A binder at this site on HigA, a bacterial antitoxin, faced mixed chemistry: arginine-rich loops beside helices bearing acidic, basic and hydrophobic side chains.

The target sequence: MSLRDPTRRPTHPGAVLREDVFPELGMTQTEFAKRLLVSRLTVSELLHEKRGLSTELAARIARLTNTTPQSWLRMQEALDLWRVHQNRQQLAQIKPLAVAG

The starting nanobody: QVQLVESGGSLVQPGGSLRLSCAASGRTSNIEIVGWFRQAPGKEREFVAAIPFLLNKTNYADSAKGRFTLSRDNTKNTVYLQMNSLKPDDTAVYYCAASDIYYRSVGEEDFDYWGQGTQVTVSS

Here is the predicted structure of the unmutated complex.
Amino acid sequence: MSLRDPTRRPTHPGAVLREDVFPELGMTQTEFAKRLLVSRLTVSELLHEKRGLSTELAARIARLTNTTPQSWLRMQEALDLWRVHQNRQQLAQIKPLAVAG
Amino acid sequence: QVQLVESGGSLVQPGGSLRLSCAASGRTSNIEIVGWFRQAPGKEREFVAAIPFLLNKTNYADSAKGRFTLSRDNTKNTVYLQMNSLKPDDTAVYYCAASDIYYRSVGEEDFDYWGQGTQVTVSS
Repeated sequence: MSLRDPTRRPTHPGAVLREDVFPELGMTQTEFAKRLLVSRLTVSELLHEKRGLSTELAARIARLTNTTPQSWLRMQEALDLWRVHQNRQQLAQIKPLAVAG
Repeated sequence: QVQLVESGGSLVQPGGSLRLSCAASGRTSNIEIVGWFRQAPGKEREFVAAIPFLLNKTNYADSAKGRFTLSRDNTKNTVYLQMNSLKPDDTAVYYCAASDIYYRSVGEEDFDYWGQGTQVTVSS
């Protein structure tokens, strides 16, 4: 049985980039954005946790950092589901289907 | 479905060294992080160290820094905790834990799979 607390905010992928990846790279945010073929604003918003990872952005980061997009996307998915959970009262109006199975 | 088995716990003198192993089996391909926790008698379980598989950048509790080293086999099925300069305060049952989701700040609530534990005793 999982001991996971569903109210705890999962790690934002931007925090991993800011704290664990970027310090080892020795490049500016502008250089990082250039290598990812995205805007500097995109990188800044990601590192400040104001933007999430799309599938495309995760793939670009994984390619550049020699990591896998799946690991990045699992972090984003956990965060997205946590946000939905924080607003779960909005889901209460949706009735589950009574299906066999 | 992942099963974790710890091994290597033993009685050791203060200042000694010990290497713990955590062998994973089952559906291990999606594991993103493995960590070690410990529980001394009468105390709450506490974080010791974790190694995320995304970046291989190990995270250590303050009590472990400089003395313990977490590493993994290239096969990714076994993780090791090398413990040096052991002190009586390190006496505990050591648990291996794993999750399919990487968390940067690690607590026991972030781990879905747990081993049964291995006893480490540090005394003269």

All structures and effects on binding were computed, so they are plausible guesses rather than measurements. Numbering is sequential along each chain, not by an antibody scheme. Mutated residues belong to the binder and their contact partners to the target. Each design was made from, and compared with, the best so far, called the incumbent.

## Design 1: L55H and S99L

Leu55 in CDR2 rested against Val21, and Ser99 in CDR3 hydrogen-bonded to Arg4. Mutating both left predicted binding about unchanged, so the starting nanobody remained the incumbent. His55 lay against Asp20 and Leu99 against Arg4, suggesting that the serine's hydrogen bond was dispensable.

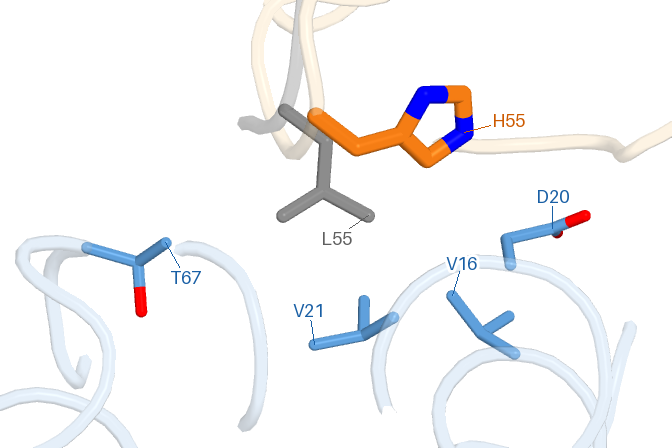
L55H is shown with the old side chain gray, the new one orange, and target Val16, Asp20, Val21 and Thr67 blue. These views use one predicted model apiece and draw its polar contacts as dashes; the description keeps to bonds found in a majority of the models.

## Design 2: N30R and N56G

Asn30 in CDR1 hydrogen-bonded to Arg74, while Asn56 in CDR2 had no steady partner. The prediction was essentially no effect on binding. Arg30 put a positive charge beside Arg74, apparently tolerably, perhaps because both side chains are flexible.

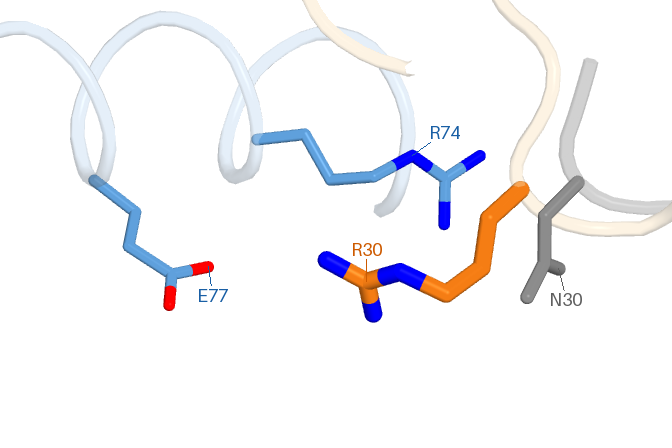
N30R is shown with target Arg74 and Glu77.

## Design 3: S99W and D112Y

In CDR3, Ser99 hydrogen-bonded to Arg4, and Asp112 bonded to Ser2 and formed a salt bridge with Arg4. The computed verdict was greatly reduced binding. The binder could not be placed reliably, so crowding by two aromatic side chains was only a conjecture.

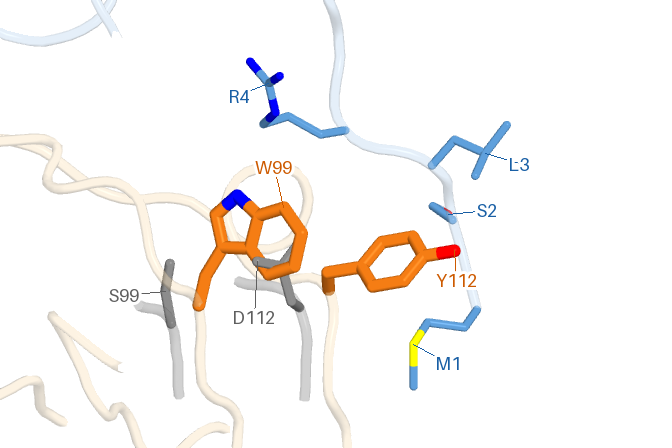
S99W and D112Y are shown with target Met1 through Arg4.

## Design 4: L54P and Y102I

Leu54 in CDR2 nestled against Thr67, Ser71 and Trp72, and Tyr102 in CDR3 against Val16 and Met75. With these mutations, the binder was predicted to grip worse. Both replacements touched Met75, but Pro54 lost Thr67 and Trp72, and Ile102 lost Val16. A new backbone bond from Ile102 to Thr11 apparently could not compensate, though neither mutation could be blamed alone.

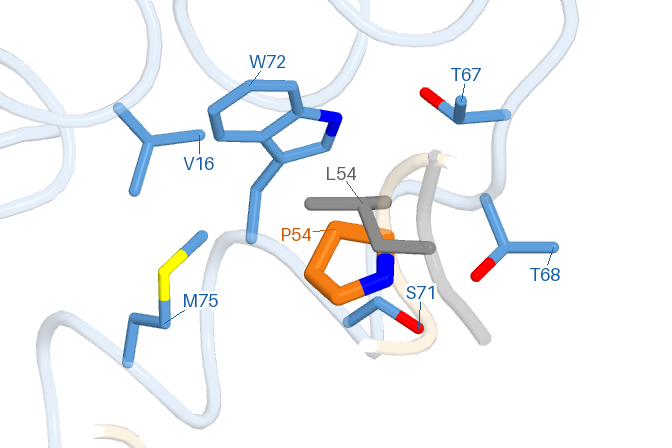
L54P is shown with target Thr67, Ser71, Trp72 and Met75.

## Design 5: I101L, Y103V and R104K

In CDR3, Ile101 touched Arg4 and Ala78, Tyr103 touched Pro10, and Arg104 lay along Thr11 and Glu19 while pairing with Asp20. The mutations spared predicted affinity. Val103 made little contact, but Leu101 added Met75 and Lys104 paired with both acids. Conserving hydrophobicity and charge probably sufficed.

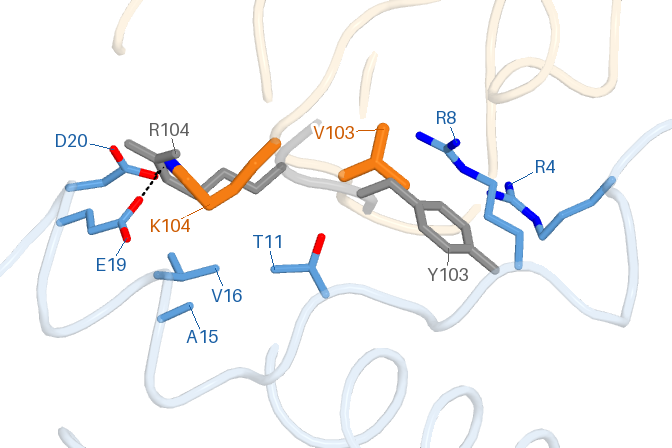
R104K and Y103V are shown with target Arg4, Thr11, Glu19 and Asp20.

## Design 6: D112G

Asp112 engaged Ser2 and Arg4. Removing its side chain left modelled binding much as before. Gly112 only grazed the target, but binder Asp100 now paired with Arg4, possibly standing in for the lost acid.

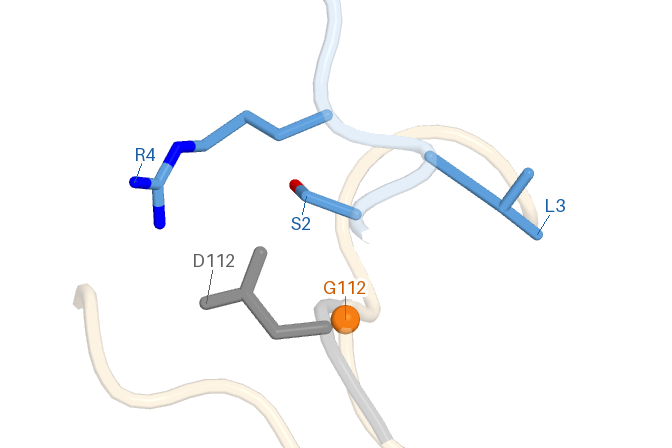
D112G is shown with target Ser2, Leu3 and Arg4.

## Design 7: N30G

Asn30 leaned on Arg74 and hydrogen-bonded to it. The predicted call for glycine was no real change. The backbone of binder Ser29 bonded to Arg74 instead, which may have offset the loss.

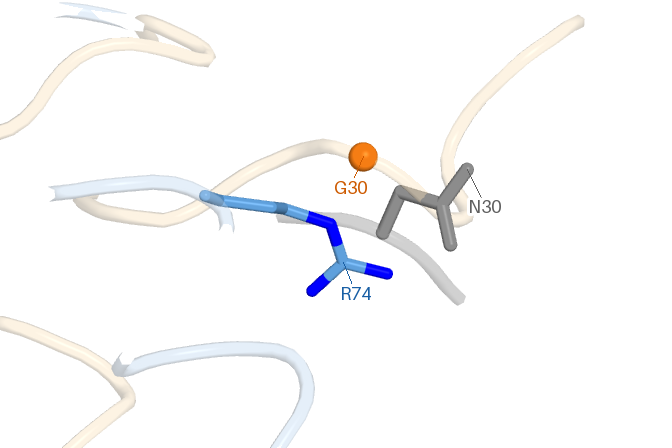
N30G is shown with target Arg74.

## Design 8: S99T and I101R

Ser99 and Ile101 both contacted Arg4, and the isoleucine also reached Ala78. The computed verdict was roughly unchanged binding. Thr99 scarcely met Arg4, while Arg101 kept Ala78 but approached Arg4's like charge. A new salt bridge from binder Asp100 to Arg4 may have softened the repulsion.

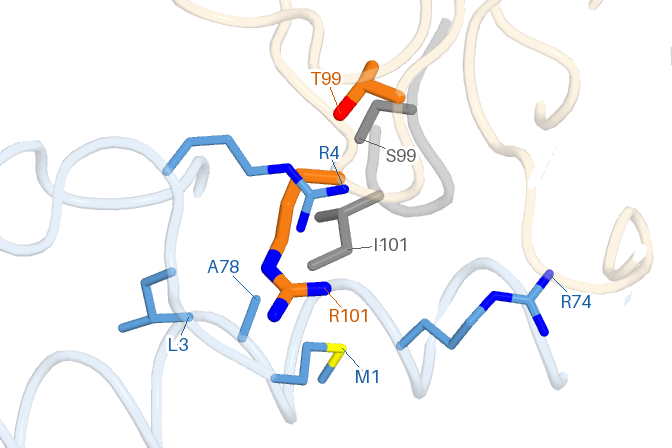
I101R and S99T are shown with target Arg4 and Ala78.

## Design 9: L54H

This mutation changed only the leucine lying against Thr67, Ser71 and Trp72. With it, the modelled grip worsened. His54 touched Ser71 and Met75 but not Thr67 or Trp72, and binder Glu32 and Leu55 lost contacts too. A polar ring seemed less suited to this patch than a branched hydrocarbon.

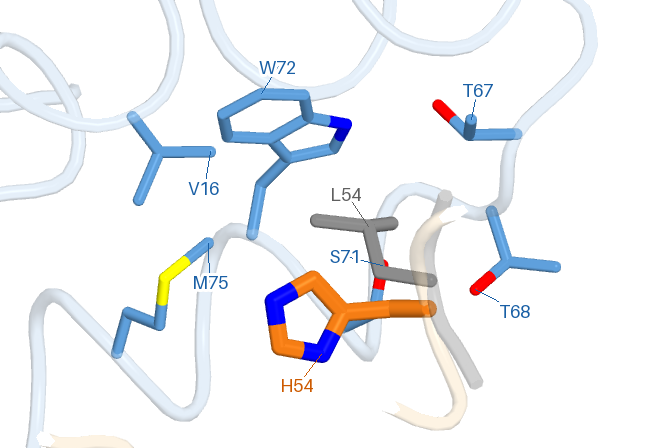
L54H is shown with target Thr67, Ser71, Trp72 and Met75.

## Design 10: Y103R and S105G

Tyr103 lay on Pro10, and nearby Ser105 made a backbone hydrogen bond to Arg8. The mutations left expected affinity about intact. Arg103 sat near Arg4 and Arg8, and Gly105 had no lasting partner. The contacts did not explain this tolerance.

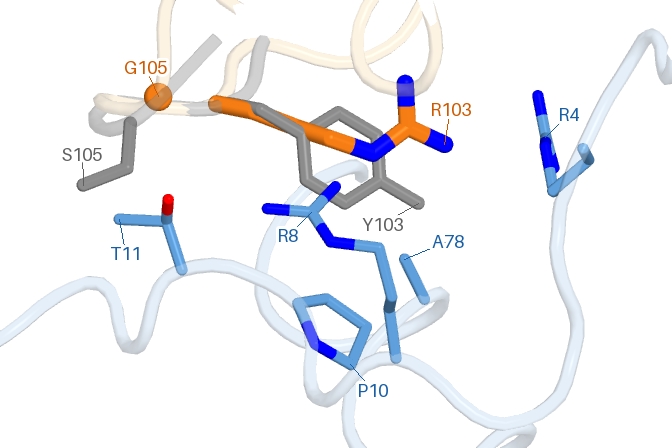
Y103R and S105G are shown with target Arg4, Arg8 and Pro10.

## Design 11: I101P and Y103K

Ile101 met Arg4 and Ala78, and Tyr103 met Pro10. Replacing both weakened predicted binding. Pro101 kept those partners and added Arg74, but Lys103 approached the positive Arg4, and binder Ser105 lost its bond to Arg8. Backbone restriction by proline, charge repulsion or both could have been responsible.

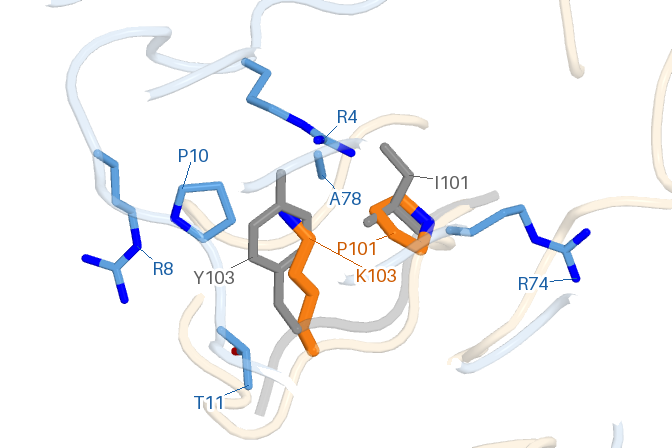
I101P and Y103K are shown with target Arg4, Pro10, Arg74 and Ala78.

## Design 12: L54R

Arginine replaced the leucine that covered Thr67, Ser71 and Trp72. The prediction was reduced binding. No dependable arrangement of the complex emerged, but the result fitted a preference for leucine's nonpolar shape here.

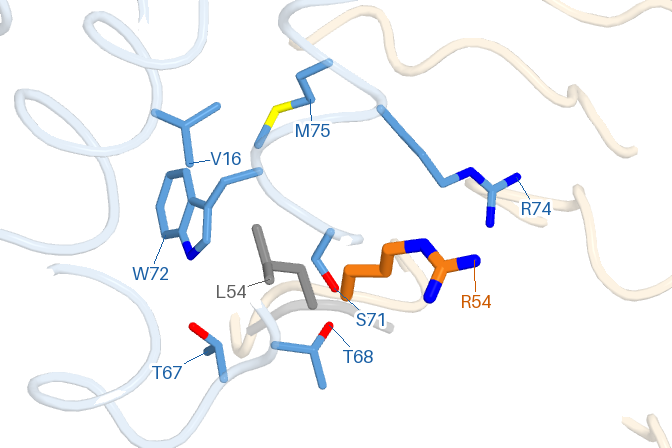
L54R is shown with target Thr67, Ser71, Trp72 and Arg74.

## Design 13: D110Y

Asp110 in CDR3 formed a salt bridge with Arg8. The computed verdict on tyrosine was similar binding. Tyr110 lay against Arg8 and hydrogen-bonded to it, plausibly a fair exchange for the ion pair.

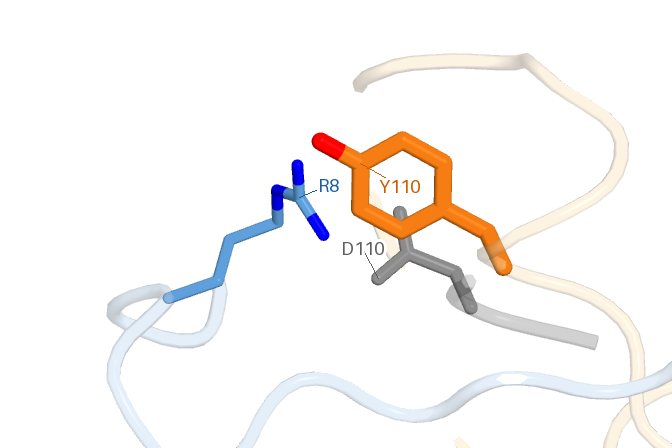
D110Y is shown with target Arg8.

## Design 14: D100E and G107R

Neither Asp100 nor Gly107, both in CDR3, had a steady partner. With both mutated, the binder was predicted to grip better, and this design became the incumbent. Glu100 still lacked a partner, but Arg107 and binder Asp110 both pressed against Arg8, while binder Glu109 lost its salt bridge there. Arginines can stack despite their charge, especially beside an acid, which might explain the gain, although neither mutation was tested alone.

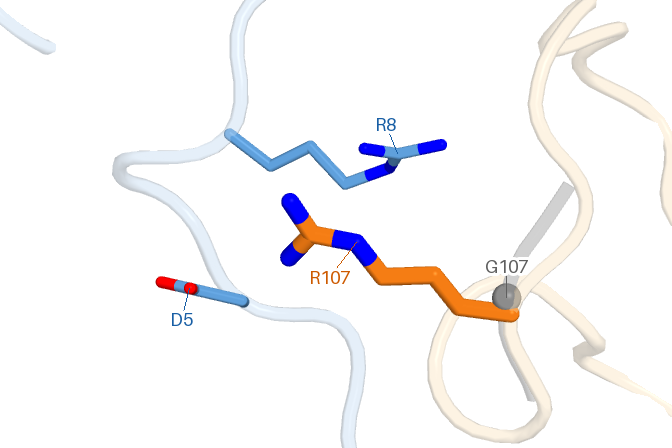
G107R is shown with target Asp5 and Arg8.

## Design 15: E109Q and F111P

In the new incumbent's CDR3, Glu109 only brushed Leu3 and Arg4, and Phe111 brushed Ser2. The mutations compromised predicted affinity. Their replacements also made little contact, but binder Lys57 lost its salt bridge to Asp20 and binder Ser105 its bond to Arg8. Other contacts formed, suggesting that a reshaped loop had shifted the fit.

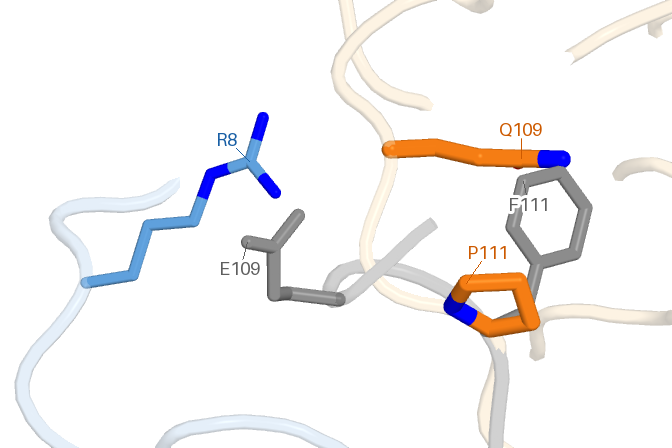
E109Q and F111P are shown with target Arg8, the old binder overlaid on the new pose.

## Design 16: S29L, R104T and R107N

Ser29 in CDR1 grazed Arg74, Arg104 spanned Thr11, Val16, Glu19 and Asp20, and Arg107 lay on Arg8. Together the mutations weakened modelled binding. Thr104 kept Thr11 and Val16 but reached neither acid, Asn107 hardly met Arg8, and Leu29 had no stable contact. Losing the arginines' reach and charge was a likely cause, though individual effects were unresolved.

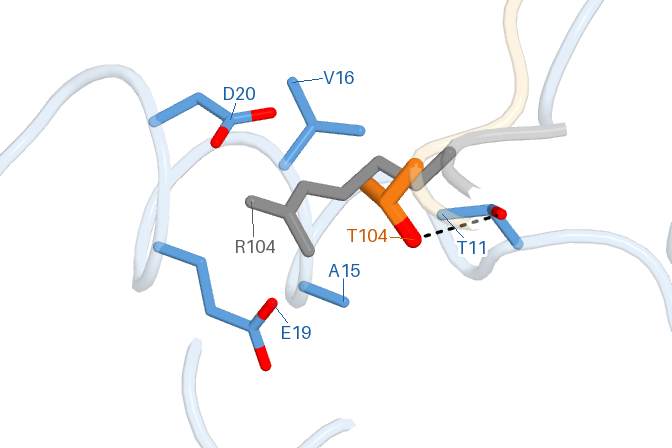
R104T is shown with target Thr11, Val16, Glu19 and Asp20.

## Design 17: N30G, E109D and D112G

Asn30 hydrogen-bonded to Arg74, Glu109 skimmed Leu3 and Arg4, and Asp112 paired with Arg4. The computed verdict was improved binding, and all three mutations passed into the incumbent. The glycines made little contact, but Asp109 gained a backbone bond to Arg4 as binder Asp110 lost one. Binder Arg107 also paired with target Asp5. Both glycine mutations had been neutral singly, which pointed toward E109D, but the changed background prevented firm credit.

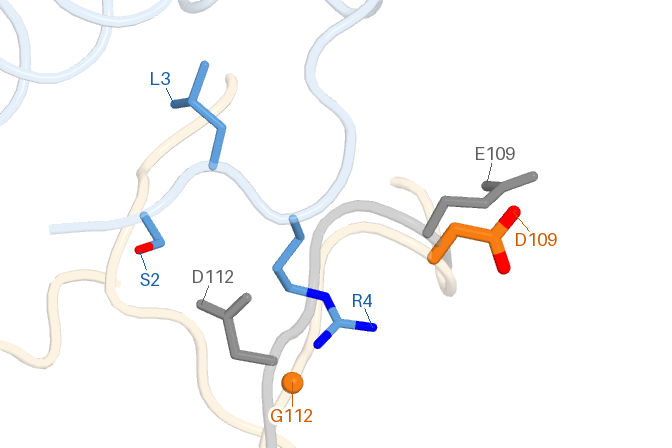
E109D and D112G are shown with target Ser2, Leu3 and Arg4.

## Design 18: P52Y

Pro52 in CDR2 had no regular contact with the target. The prediction for tyrosine was enhanced binding, making this the incumbent. Tyr52 had no steady partner either, yet binder Ile101 gained Pro10 and binder Tyr102 formed a backbone-to-backbone bond with Thr11. The effect was presumably indirect, through the seating of the loops.

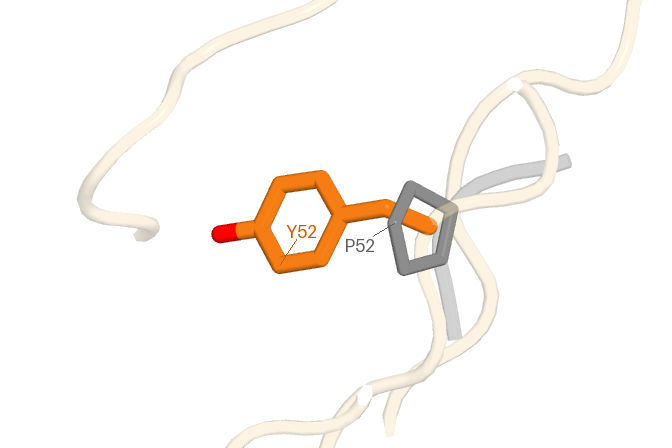
P52Y is shown with no target residue near enough to draw.

## Design 19: Y103R

Tyr103 now rested on both Arg8 and Pro10. The mutation compromised expected affinity. Arg103 kept only the like-charged Arg8, and the binder lost Ile101's contact with Pro10 and Tyr102's backbone bond to Thr11. Y103R had been tolerated alongside S105G in the starting nanobody, so its cost seemed to depend on context, perhaps because binder Arg107 now also crowded Arg8.

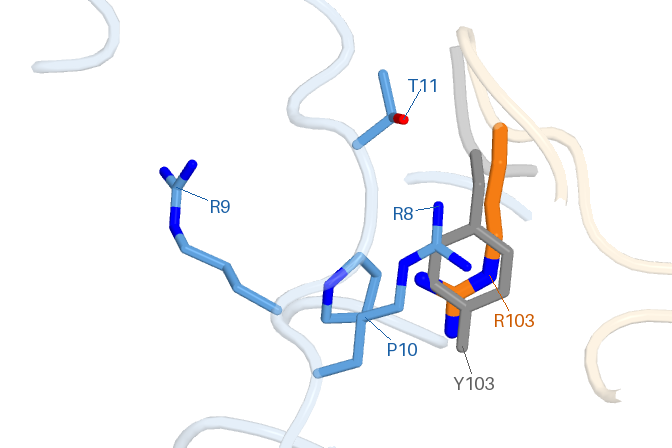
Y103R is shown with target Arg8, Arg9, Pro10 and Thr11.

## What the predictions favored

Design 18 was the best overall, with predicted binding far better than the start and a confidently modelled interface. It carried N30G, P52Y, D100E, G107R, E109D and D112G.

Its sequence: QVQLVESGGSLVQPGGSLRLSCAASGRTSGIEIVGWFRQAPGKEREFVAAIYFLLNKTNYADSAKGRFTLSRDNTKNTVYLQMNSLKPDDTAVYYCAASEIYYRSVREDDFGYWGQGTQVTVSS

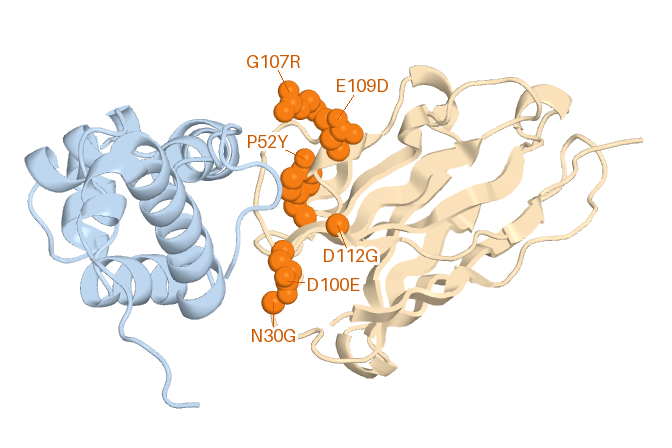
The final complex is shown with the target pale blue, the binder pale orange, and side chains differing from the start as orange spheres.

On the target's helices, the predictions favored leucine at binder position 54, against Thr67 and Trp72, and apparently a long cation at 104, reaching Glu19 and Asp20. Binder Ile101 and Tyr102 supplied hydrophobic contact, while binder Glu32 and Lys57 paired with Arg74 and Asp20, respectively. Along the target's basic loop, the favored binder combined Tyr103, Arg107 and Asp110 around Arg8 with backbone hydrogen bonds at positions 102, 104, 105 and 109. Tyrosine at 52 helped without steady contact, and positions 30 and 112 needed no side chain.

The predictions argued against histidine or arginine at 54, and against arginine at 103 in the improved binder. They also disfavored designs with paired aromatics at 99 and 112, a short residue at 104, or proline at 54, 101 or 111, although these changes were seen only in combinations.